Designing an antibody against an HNH domain-containing protein

How does an antibody grip a surface that is both strongly acidic and partly greasy? The site on this HNH domain-containing protein, from a Bacteroidota bacterium, mixes carboxylates with aliphatic and aromatic side chains across strands, loops and a stretch of helix. Burying a carboxylate costs it its water, so a binder must offer charges or hydrogen bonds in return, while also fitting the nonpolar groups next door.

The target sequence is: MKENDFLCPQCRGQLKPNNKIIFSVKTKDGSVGLMLLSPHLGEYSVVKHKSFKLIDGEHLEVYCPICHENLGDQHEHKDLAKVLMINGEDKEYEIVFSLIVGQKCTYKVLGEDVEPFGEDADEYFNFWGEAPAY

The starting antibody, a pair of variable domains, is: VH: EVQLVESGGVLVKPGGSLKLSCAASGFDFDDKSMSWVRQTPEKRLEWVATITGSGINIYYTDDVKGRFTVSRDNARNNLFLQMSHLRSEDTGIYYCSRNRGLTTFRFWGRGTTLTVSS VL: DIQMTQSPTSLSVSVGETVTITCRISENVENAVAWYQQKEGKSPQLLVYAADKLADGVPSRFSGSGSGTQYSLKINSLQSEDFGNYYCQHAYKTLITFGGGTKVEIK

The two are predicted to dock like this:
């Protein structure tokens, strides 16, 4: 079964070279590191180097590791970021996720349709009165 | 062309049960969140329930929890509302809606009327 | 507990006048506000979503505005087909609530 592919919305570079989504991340205090995330929507495991510390509730800056685009700039809400996903049926979705450490919410978006994931998905439920038109 | 046709509304005694249906056409039904919204005789609008395209996420207004169940049949493009323990305050016109996003009601059916009265 | 007040309850106006309807909400709903029009004997129709975005096919004389706890629908140069009922609607977390409605009728 074909797995989902994840792309940077700016450069369309592949973000999942081997079953983990890779982001370049900057914390509020200026620390930088890589985060490896699950490609399965609704799973929130994180792999990172032990020296790179994340503080629950902190707003992260999340970047494409290829073109260095700030993925928070790809979405209207200040606490949310966006990447693209192509599923096994070749449909292209926008995947919106939280920049707040510890928030477990993800949104699969196709045009005006939204499928929420995660136990904190009600945190941005009211924002999804419609999918933005770009 | 988007079409939503509700059916099944009738007169029911308090405590009774009823299943409403909504036949959908003119769009890819299994990609769309759908809702039930009711209008009271006093013309107030009340959101009842929302179900996502996959059917995985289902949301209810508080006063119907435990009494109403929304479901969908994506193979046949139907939305359902199973109601039980009906009360007089459930009386109204029940609209089927195709949502925009999760919380906005973009397309509305014509409605089906439920009366709960002794 | 979210409190929501839509005002005015009714308006009596002439064609060509400008109408403003207000929805006040006790919590910041982050622009998750929609506006609906319902003409007599018809189903509601979406006018505005996300506080200020017009739905497809809605005339430009309609506009939405507001932020935080207060949102408004404005009808510039009201036309004869604009008489009817108007409802604001907000979403807050998993709660979806409508305002009490505003009847706009001919003077």
């Amino acid at each position: 079964m074909k797995e989902n592919d994840f792309l940077c919305p700016q450069c369309r570079g592949q973000l999942k070279p081997n079953n983990k989504i890779i982001f370049s991340v900057k914390t509020k205090d200026g620390s930088v590191g890589l985060m490896l995330l699950s490609p399965h929507l609704g799973e929130y495991s994180v792999v990172k180097h032990k020296s790179f510390k994340l503080i629950d509730g902190e707003h992260l800056e999340v970047y494409c590791p290829i073109c260095h685009e700030n993925l928070g700039d790809q979405h209207e809400h200040k606490d949310l970021a966006k990447v693209l996903m192509i599923n096994g049926e070749d449909k292209e979705y926008e995947i919106v996720f939280s920049l707040i450490v510890g928030q477990k919410c993800t949104y699969k978006v196709l045009g005006e349709d939204v499928e929420p994931f995660g136990e904190d998905a009600d945190e941005y439920f009211n924002f999804w009165g419609e999918a933005p038109a770009y | 062309e988007v079409q939503l046709v509700e059916s099944g509304g009738v007169l029911v005694k308090p405590g009774g049960s009823l299943k409403l249906s909504c036949a959908a056409s003119g769009f890819d039904f299994d990609d769309k969140s759908m809702s039930w919204v009711r209008q009271t005789p006093e013309k107030r609008l009340e959101w009842v329930a929302t179900i996502t395209g996959s059917g995985i996420n289902i949301y209810y207004t508080d006063d119907v929890k435990g009494r109403f169940t929304v479901s969908r049949d994506n193979a046949r493009n139907n939305l359902f509302l199973q109601m039980s323990h009906l009360r007089s305050e459930d009386t109204g016109i029940y609209y089927c809606s195709r949502n925009r996003g999760l919380t906005t009601f973009r397309f509305w059916g014509r409605g089906t009327t439920l009366t709960v009265s002794s | 507990d979210i409190q929501m007040t839509q005002s005015p309850t009714s308006l009596s106006v002439s064609v060509g006048e400008t109408v403003t309807i207000t929805c006040r909400i006790s919590e910041n709903v982050e622009n998750a506000v929609a506006w609906y029009q319902q003409k007599e004997g018809k189903s509601p129709q979406l006018l505005v979503y996300a506080a200020d975005k017009l739905a497809d096919g809605v005339p430009s004389r309609f506009s939405g505005s507001g932020s935080g706890t207060q949102y408004s629908l404005k009808i510039n140069s009201l036309q004869s087909e604009d008489f009817g009922n108007y409802y604001c609607q907000h979403a807050y977390k998993t709660l979806i609530t409508f305002g009490g409605g505003t009847k706009v009728e001919i003077k």

Every structure here is computed, and every verdict on binding is a prediction drawn from a modelled interface, not a measurement. Antibody residues are marked HC for heavy chain or LC for light chain, and unmarked residues belong to the target. Numbering runs sequentially along each chain, without a standard antibody scheme.

At the start, HC CDR2 hydrogen-bonds to Glu115, and arginines in HC CDR3 pair with Glu112. HC Leu102 lies against Val114, Pro116, Phe125 and Trp128, while LC Lys93 forms a salt bridge with Glu123. Each candidate is built on the best design so far and compared with it.

Does a candidate with HC D30P and HC I56N hold the target more tightly? Seemingly yes, the prediction improves. HC position 30, in CDR1, has no lasting target contact as either residue, and HC position 56, in CDR2, only grazes Glu115 before and after. Elsewhere, LC Thr94 settles against Asp122 and HC Asp31 loses its salt bridge to Lys91. Proline may stiffen its loop, and asparagine may suit an acidic neighbor better than isoleucine, but the contacts do not explain the gain. Both substitutions are carried forward.

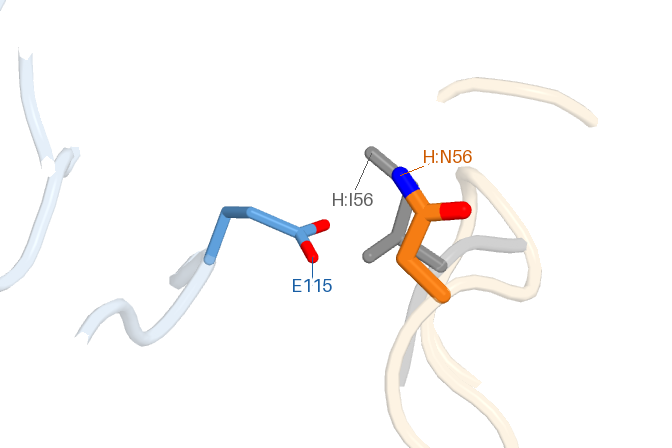
HC I56N beside Glu115, with the old side chain gray, the new one orange and target residues blue, as in every close-up. Here and below, any dashes link polar atoms that lie close in one sampled model; the discussion ignores those that don't recur across predictions.

Are LC K93N and LC T94P bad news for binding? Yes, predicted binding suffers badly, and the candidate cannot be placed reliably on the target. In LC CDR3, Lys93 had paired with Glu123, and Thr94 had rested against Asp122 and Phe125. Asparagine has neither lysine's charge nor its reach, and proline restricts the backbone, so either could be responsible. Neither is kept.

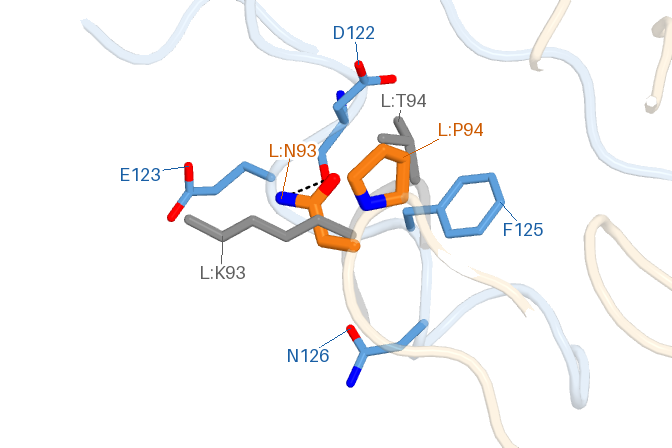
LC K93N and LC T94P with Asp122, Glu123, Phe125 and Asn126.

With HC N99R and LC K93P, is binding increased, decreased or unchanged? Sharply decreased, by prediction, with no dependable model of the complex. HC Asn99, in CDR3, had only brushed Glu112. An arginine there looks attractive on charge alone, but it may crowd the loop, and proline at LC position 93 cannot replace the salt bridge to Glu123. The pair is dropped.

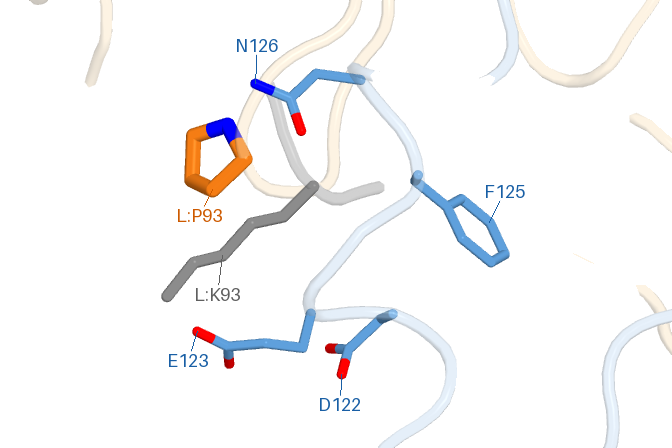
LC K93P, laid onto the earlier design's pose, with Asp122, Glu123, Phe125 and Asn126.

Is the combination of LC E30K and LC K93G neutral? No, it is predicted to be very detrimental, and the binding arrangement is left uncertain. LC Glu30, in CDR1, had hydrogen-bonded to His77, and glycine removes the side chain that reached Glu123. The loss of LC Lys93 is the common thread in these setbacks, which suggests its salt bridge matters, although it never changes alone. The best design so far stands.

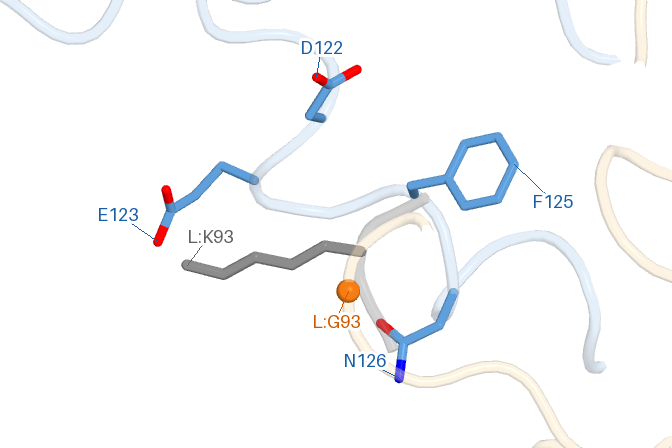
LC K93G with Asp122, Glu123, Phe125 and Asn126.

Do HC K32H and LC V33L tighten the grip? In the model, yes. HC Lys32, in CDR1, had lain against Asp113 and formed a salt bridge with it, whereas histidine makes only glancing contact. However, the backbone of HC Ser33 now hydrogen-bonds to Asp113, and HC Asp31 regains Lys91. LC position 33 stays out of steady contact, while LC Val29 and LC Ala91 let go of Asn126, and LC Thr94 leaves Asp122. Perhaps the shorter histidine lets its loop sit better, though the credit cannot be divided. Evidently a salt bridge can be given up, and both substitutions stay.

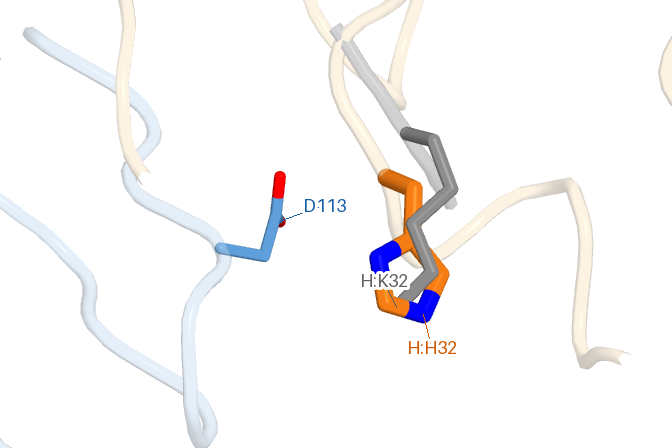
HC K32H beside Asp113.

Do LC E30K and LC N31D spell trouble? No, predicted binding is about the same. By now LC Glu30 only skims His77 and Glu130, and LC Asn31 only skims Glu130. Their replacements make no steady contact, so this edge of the interface seems tolerant of rearranged charges. That also points toward LC K93G as the earlier culprit, though the background has since changed. The pair is not adopted.

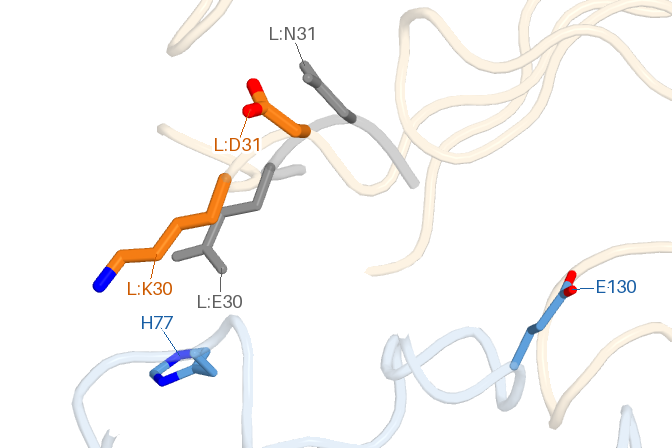
LC E30K and LC N31D with His77 and Glu130.

Which way does binding move with HC G53P and HC N56Y? It is predicted to decrease. Both CDR2 positions go from faint contact to real packing, proline against Glu115 and tyrosine against Phe117. HC His32 also engages Asp113, and HC Thr52 meets Pro116. But HC Asn57 loses its hydrogen bonds to Glu115 and the Pro116 backbone, and HC Ser33 loses its bond to Asp113. The added packing apparently fails to repay the disturbed polar network, and the candidate is set aside.

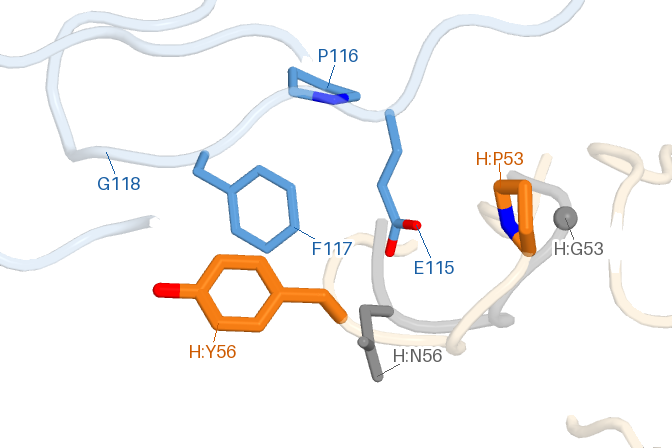
HC N56Y and HC G53P with Glu115, Pro116, Phe117 and Gly118.

Are HC R98K and HC T104S neutral changes? No, the prediction is far worse, and no trustworthy complex emerges. In CDR3, HC Arg98 had formed a salt bridge with Glu112, while HC Thr104 had just reached Gly129. Lysine keeps the charge but lacks arginine's flat, branched hydrogen-bonding group, and serine gives up a methyl that may support the loop. Even conservative substitutions can be costly together, and these are discarded.

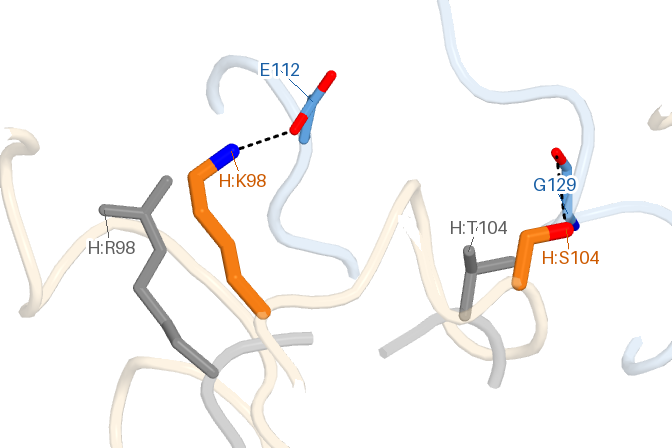
HC R98K and HC T104S with Glu112 and Gly129.

Does a candidate with HC Y59F and HC L102R hold on more firmly? Seemingly not; its modelled grip loosens greatly, and its position on the target is unresolved. HC Tyr59, in CDR2, had leaned on Phe125, and HC Leu102, in CDR3, had nestled among Val114, Pro116, Phe125 and Trp128. Phenylalanine keeps the ring, so the likelier problem is a long, charged arginine in that nonpolar hollow. Neither substitution goes forward.

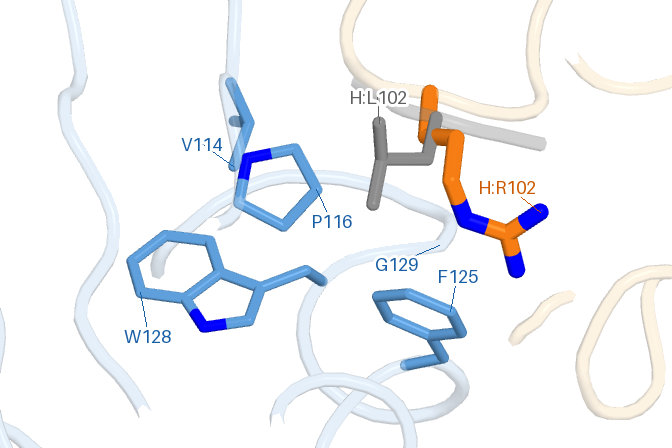
HC L102R with Val114, Pro116, Phe125, Trp128 and Gly129.

Are HC L102W and HC T103F bad news? Yes, predicted binding falls steeply, again without a credible placement. These aromatic residues replace the leucine in the hollow and a threonine that rested on Phe125. Both are hydrophobic, but much larger. Taken with the arginine result, this suggests limited room that favors a compact nonpolar side chain. The best design so far is unchanged.

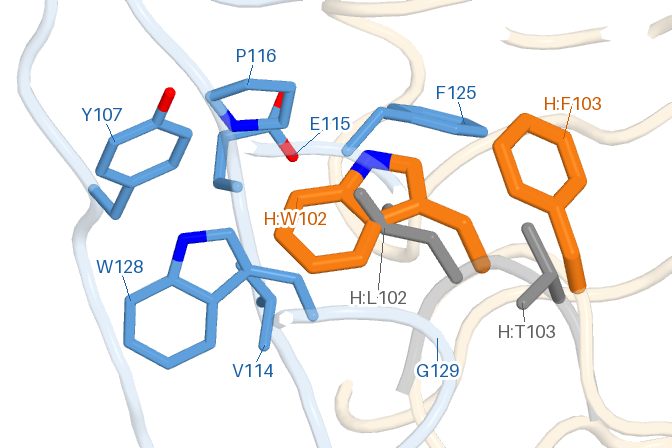
HC L102W and HC T103F, laid onto the earlier design's pose, with Tyr107, Val114, Glu115, Pro116, Phe125, Trp128 and Gly129.

Do HC T104I and LC T94S raise binding, lower it or leave it alone? They are predicted to raise it. Where HC Thr104 had merely approached Gly129, isoleucine lies against Trp128. LC Ser94 touches Phe125 more lightly than threonine did and brushes Asp122, while LC Lys93 now also rests against Asp122. Isoleucine keeps threonine's branched shape and offers the tryptophan a nonpolar surface, a plausible benefit, though the serine may contribute. Both are carried forward.

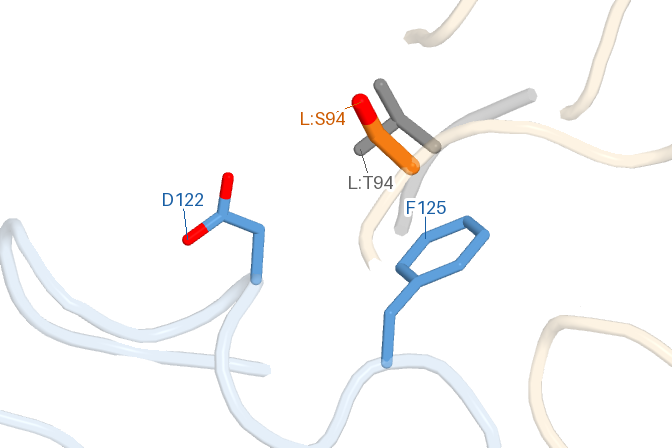
LC T94S with Asp122 and Phe125.

Is pairing HC Y59G with HC R106N a neutral move? No, the computed loss is large. Glycine abandons the contact HC Tyr59 made with Phe125. In CDR3, HC Arg106 had lain along Glu112 in a salt bridge, and asparagine scarcely reaches it. HC Ile104 gains contact with Gly129, apparently little compensation for losing both aromatic packing and a charge pair. The candidate is dropped.

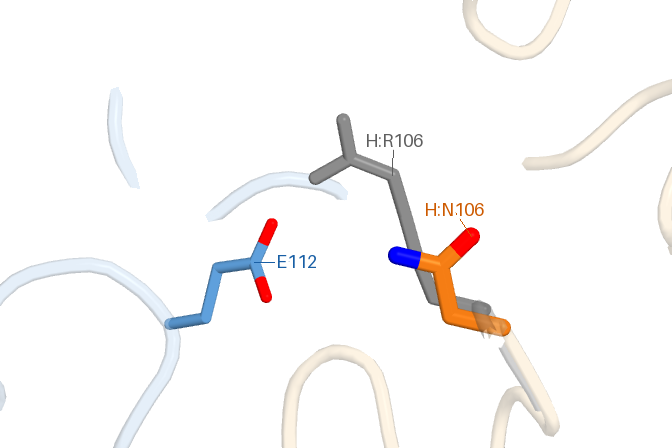
HC R106N beside Glu112.

Do HC S54G and HC G101R give a firmer hold? Seemingly not; the predicted grip weakens. Glycine at HC position 54 loses serine's hydrogen bond to Glu115. HC Arg101 keeps the backbone bond to Glu112 and adds packing against Glu112, Val114 and Trp128. Around it, HC Leu102 trades Pro116 for Trp128, HC Arg100 and HC Arg106 lose packing against Glu112, and HC Ile104 and LC Ala91 pick up Gly129 and Phe125, respectively. The arginine may be displacing useful neighbors, or the missing hydroxyl may be to blame. Neither is retained.

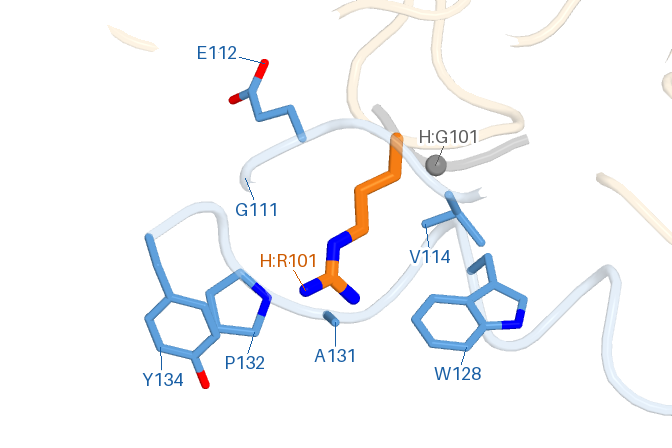
HC G101R with Gly111, Glu112, Val114, Trp128, Ala131, Pro132 and Tyr134.

Do HC S54W and HC Y59F harm binding? Yes, severely, according to the prediction. HC Phe59 still lies against Phe125 as tyrosine did, whereas HC Trp54 gives up the hydrogen bond to Glu115 and finds no steady contact. That makes the tryptophan the stronger suspect, although a role for tyrosine's hydroxyl cannot be excluded. Both are left behind.

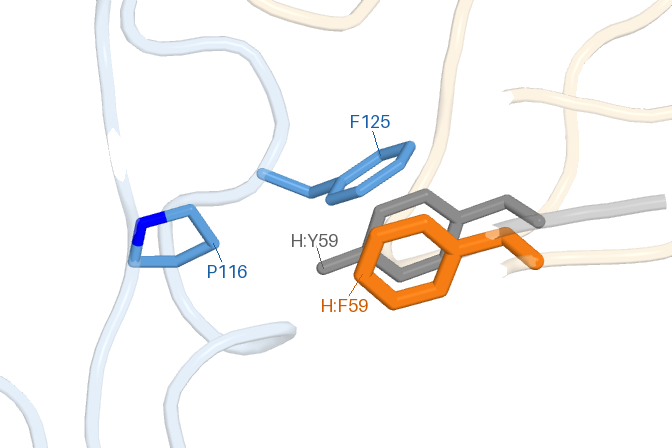
HC Y59F with Pro116 and Phe125.

With HC S33G and LC L95I, does binding go up, go down or stay level? It goes up, in the model. HC Gly33 preserves serine's hydrogen bond to Asp113, since that bond uses the backbone, and the HC Gly53 backbone now bonds to Asp113 too. LC position 95, in CDR3, has no steady target contact either way. Removing the serine side chain may let the loops close around the aspartate, though an indirect effect of the isoleucine is possible. Both substitutions are kept.

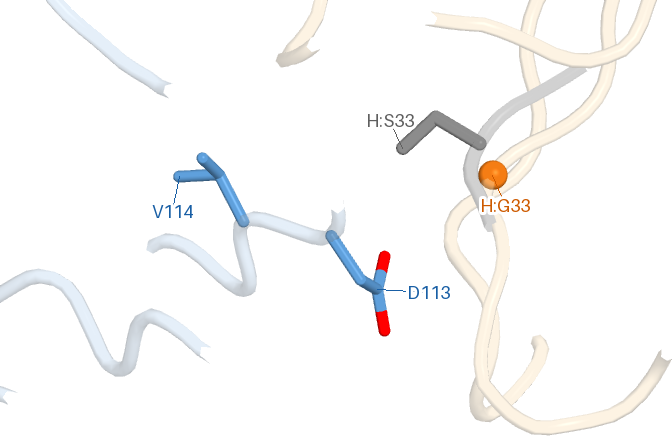
HC S33G with Asp113 and Val114.

Is the combination of HC S54Q and LC A50R neutral? No, it is predicted to be detrimental. LC Arg50, in CDR2, reaches Phe127, where alanine had no steady contact. But HC Gln54 loses the bond to Glu115, and HC Thr52 and HC Asn57 lose theirs as well. HC Asn56 steps in to bond with and lie against Glu115, apparently not enough to compensate. The pair is not kept.

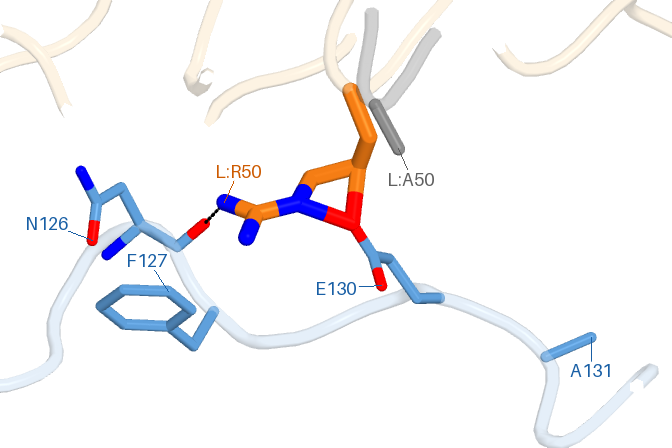
LC A50R with Asn126, Phe127, Glu130 and Ala131.

The best design overall therefore carries HC D30P, K32H, S33G, I56N and T104I, with LC V33L, T94S and L95I. Its predicted binding is far better than the start's, and confidence in its modelled interface is moderate.

Its sequence is: VH: EVQLVESGGVLVKPGGSLKLSCAASGFDFPDHGMSWVRQTPEKRLEWVATITGSGNNIYYTDDVKGRFTVSRDNARNNLFLQMSHLRSEDTGIYYCSRNRGLTIFRFWGRGTTLTVSS VL: DIQMTQSPTSLSVSVGETVTITCRISENVENALAWYQQKEGKSPQLLVYAADKLADGVPSRFSGSGSGTQYSLKINSLQSEDFGNYYCQHAYKSIITFGGGTKVEIK

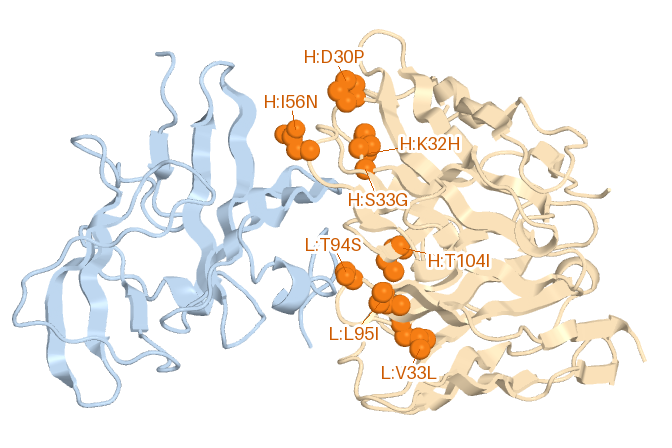
The whole final complex, with the target pale blue, the antibody pale orange and the side chains that differ from the start as orange spheres.

So what does this target want? Because substitutions came in pairs, each position's role is an inference, but the predictions favor a distinct partner for each acidic residue. Glu112 takes arginines at HC positions 98, 100 and 106, with HC Arg100 also reaching Glu130, and Glu123 takes LC Lys93. Glu115 takes small polar side chains at HC Thr52, Ser54 and Asn57. Asp113 takes backbone hydrogen bonds from HC Gly33 and Gly53. Nearby, HC Asp31 pairs with Lys91, and LC Ala32 and Ala91 meet Asn126.

On the nonpolar patch, the predictions favor a compact leucine at HC position 102, with HC Tyr59, HC Thr103 and LC Ser94 around Phe125. Isoleucine at HC position 104 belongs to a favored pair, though its Trp128 contact does not persist in the final model. They argue against charge or bulk at HC position 102, against enlarging HC Gly101 or Thr103, and against replacing HC Ser54, LC Lys93 or the arginines at HC positions 98 and 106. Above all, they favor modest adjustments around the existing network over large side chains that gain contacts at its expense.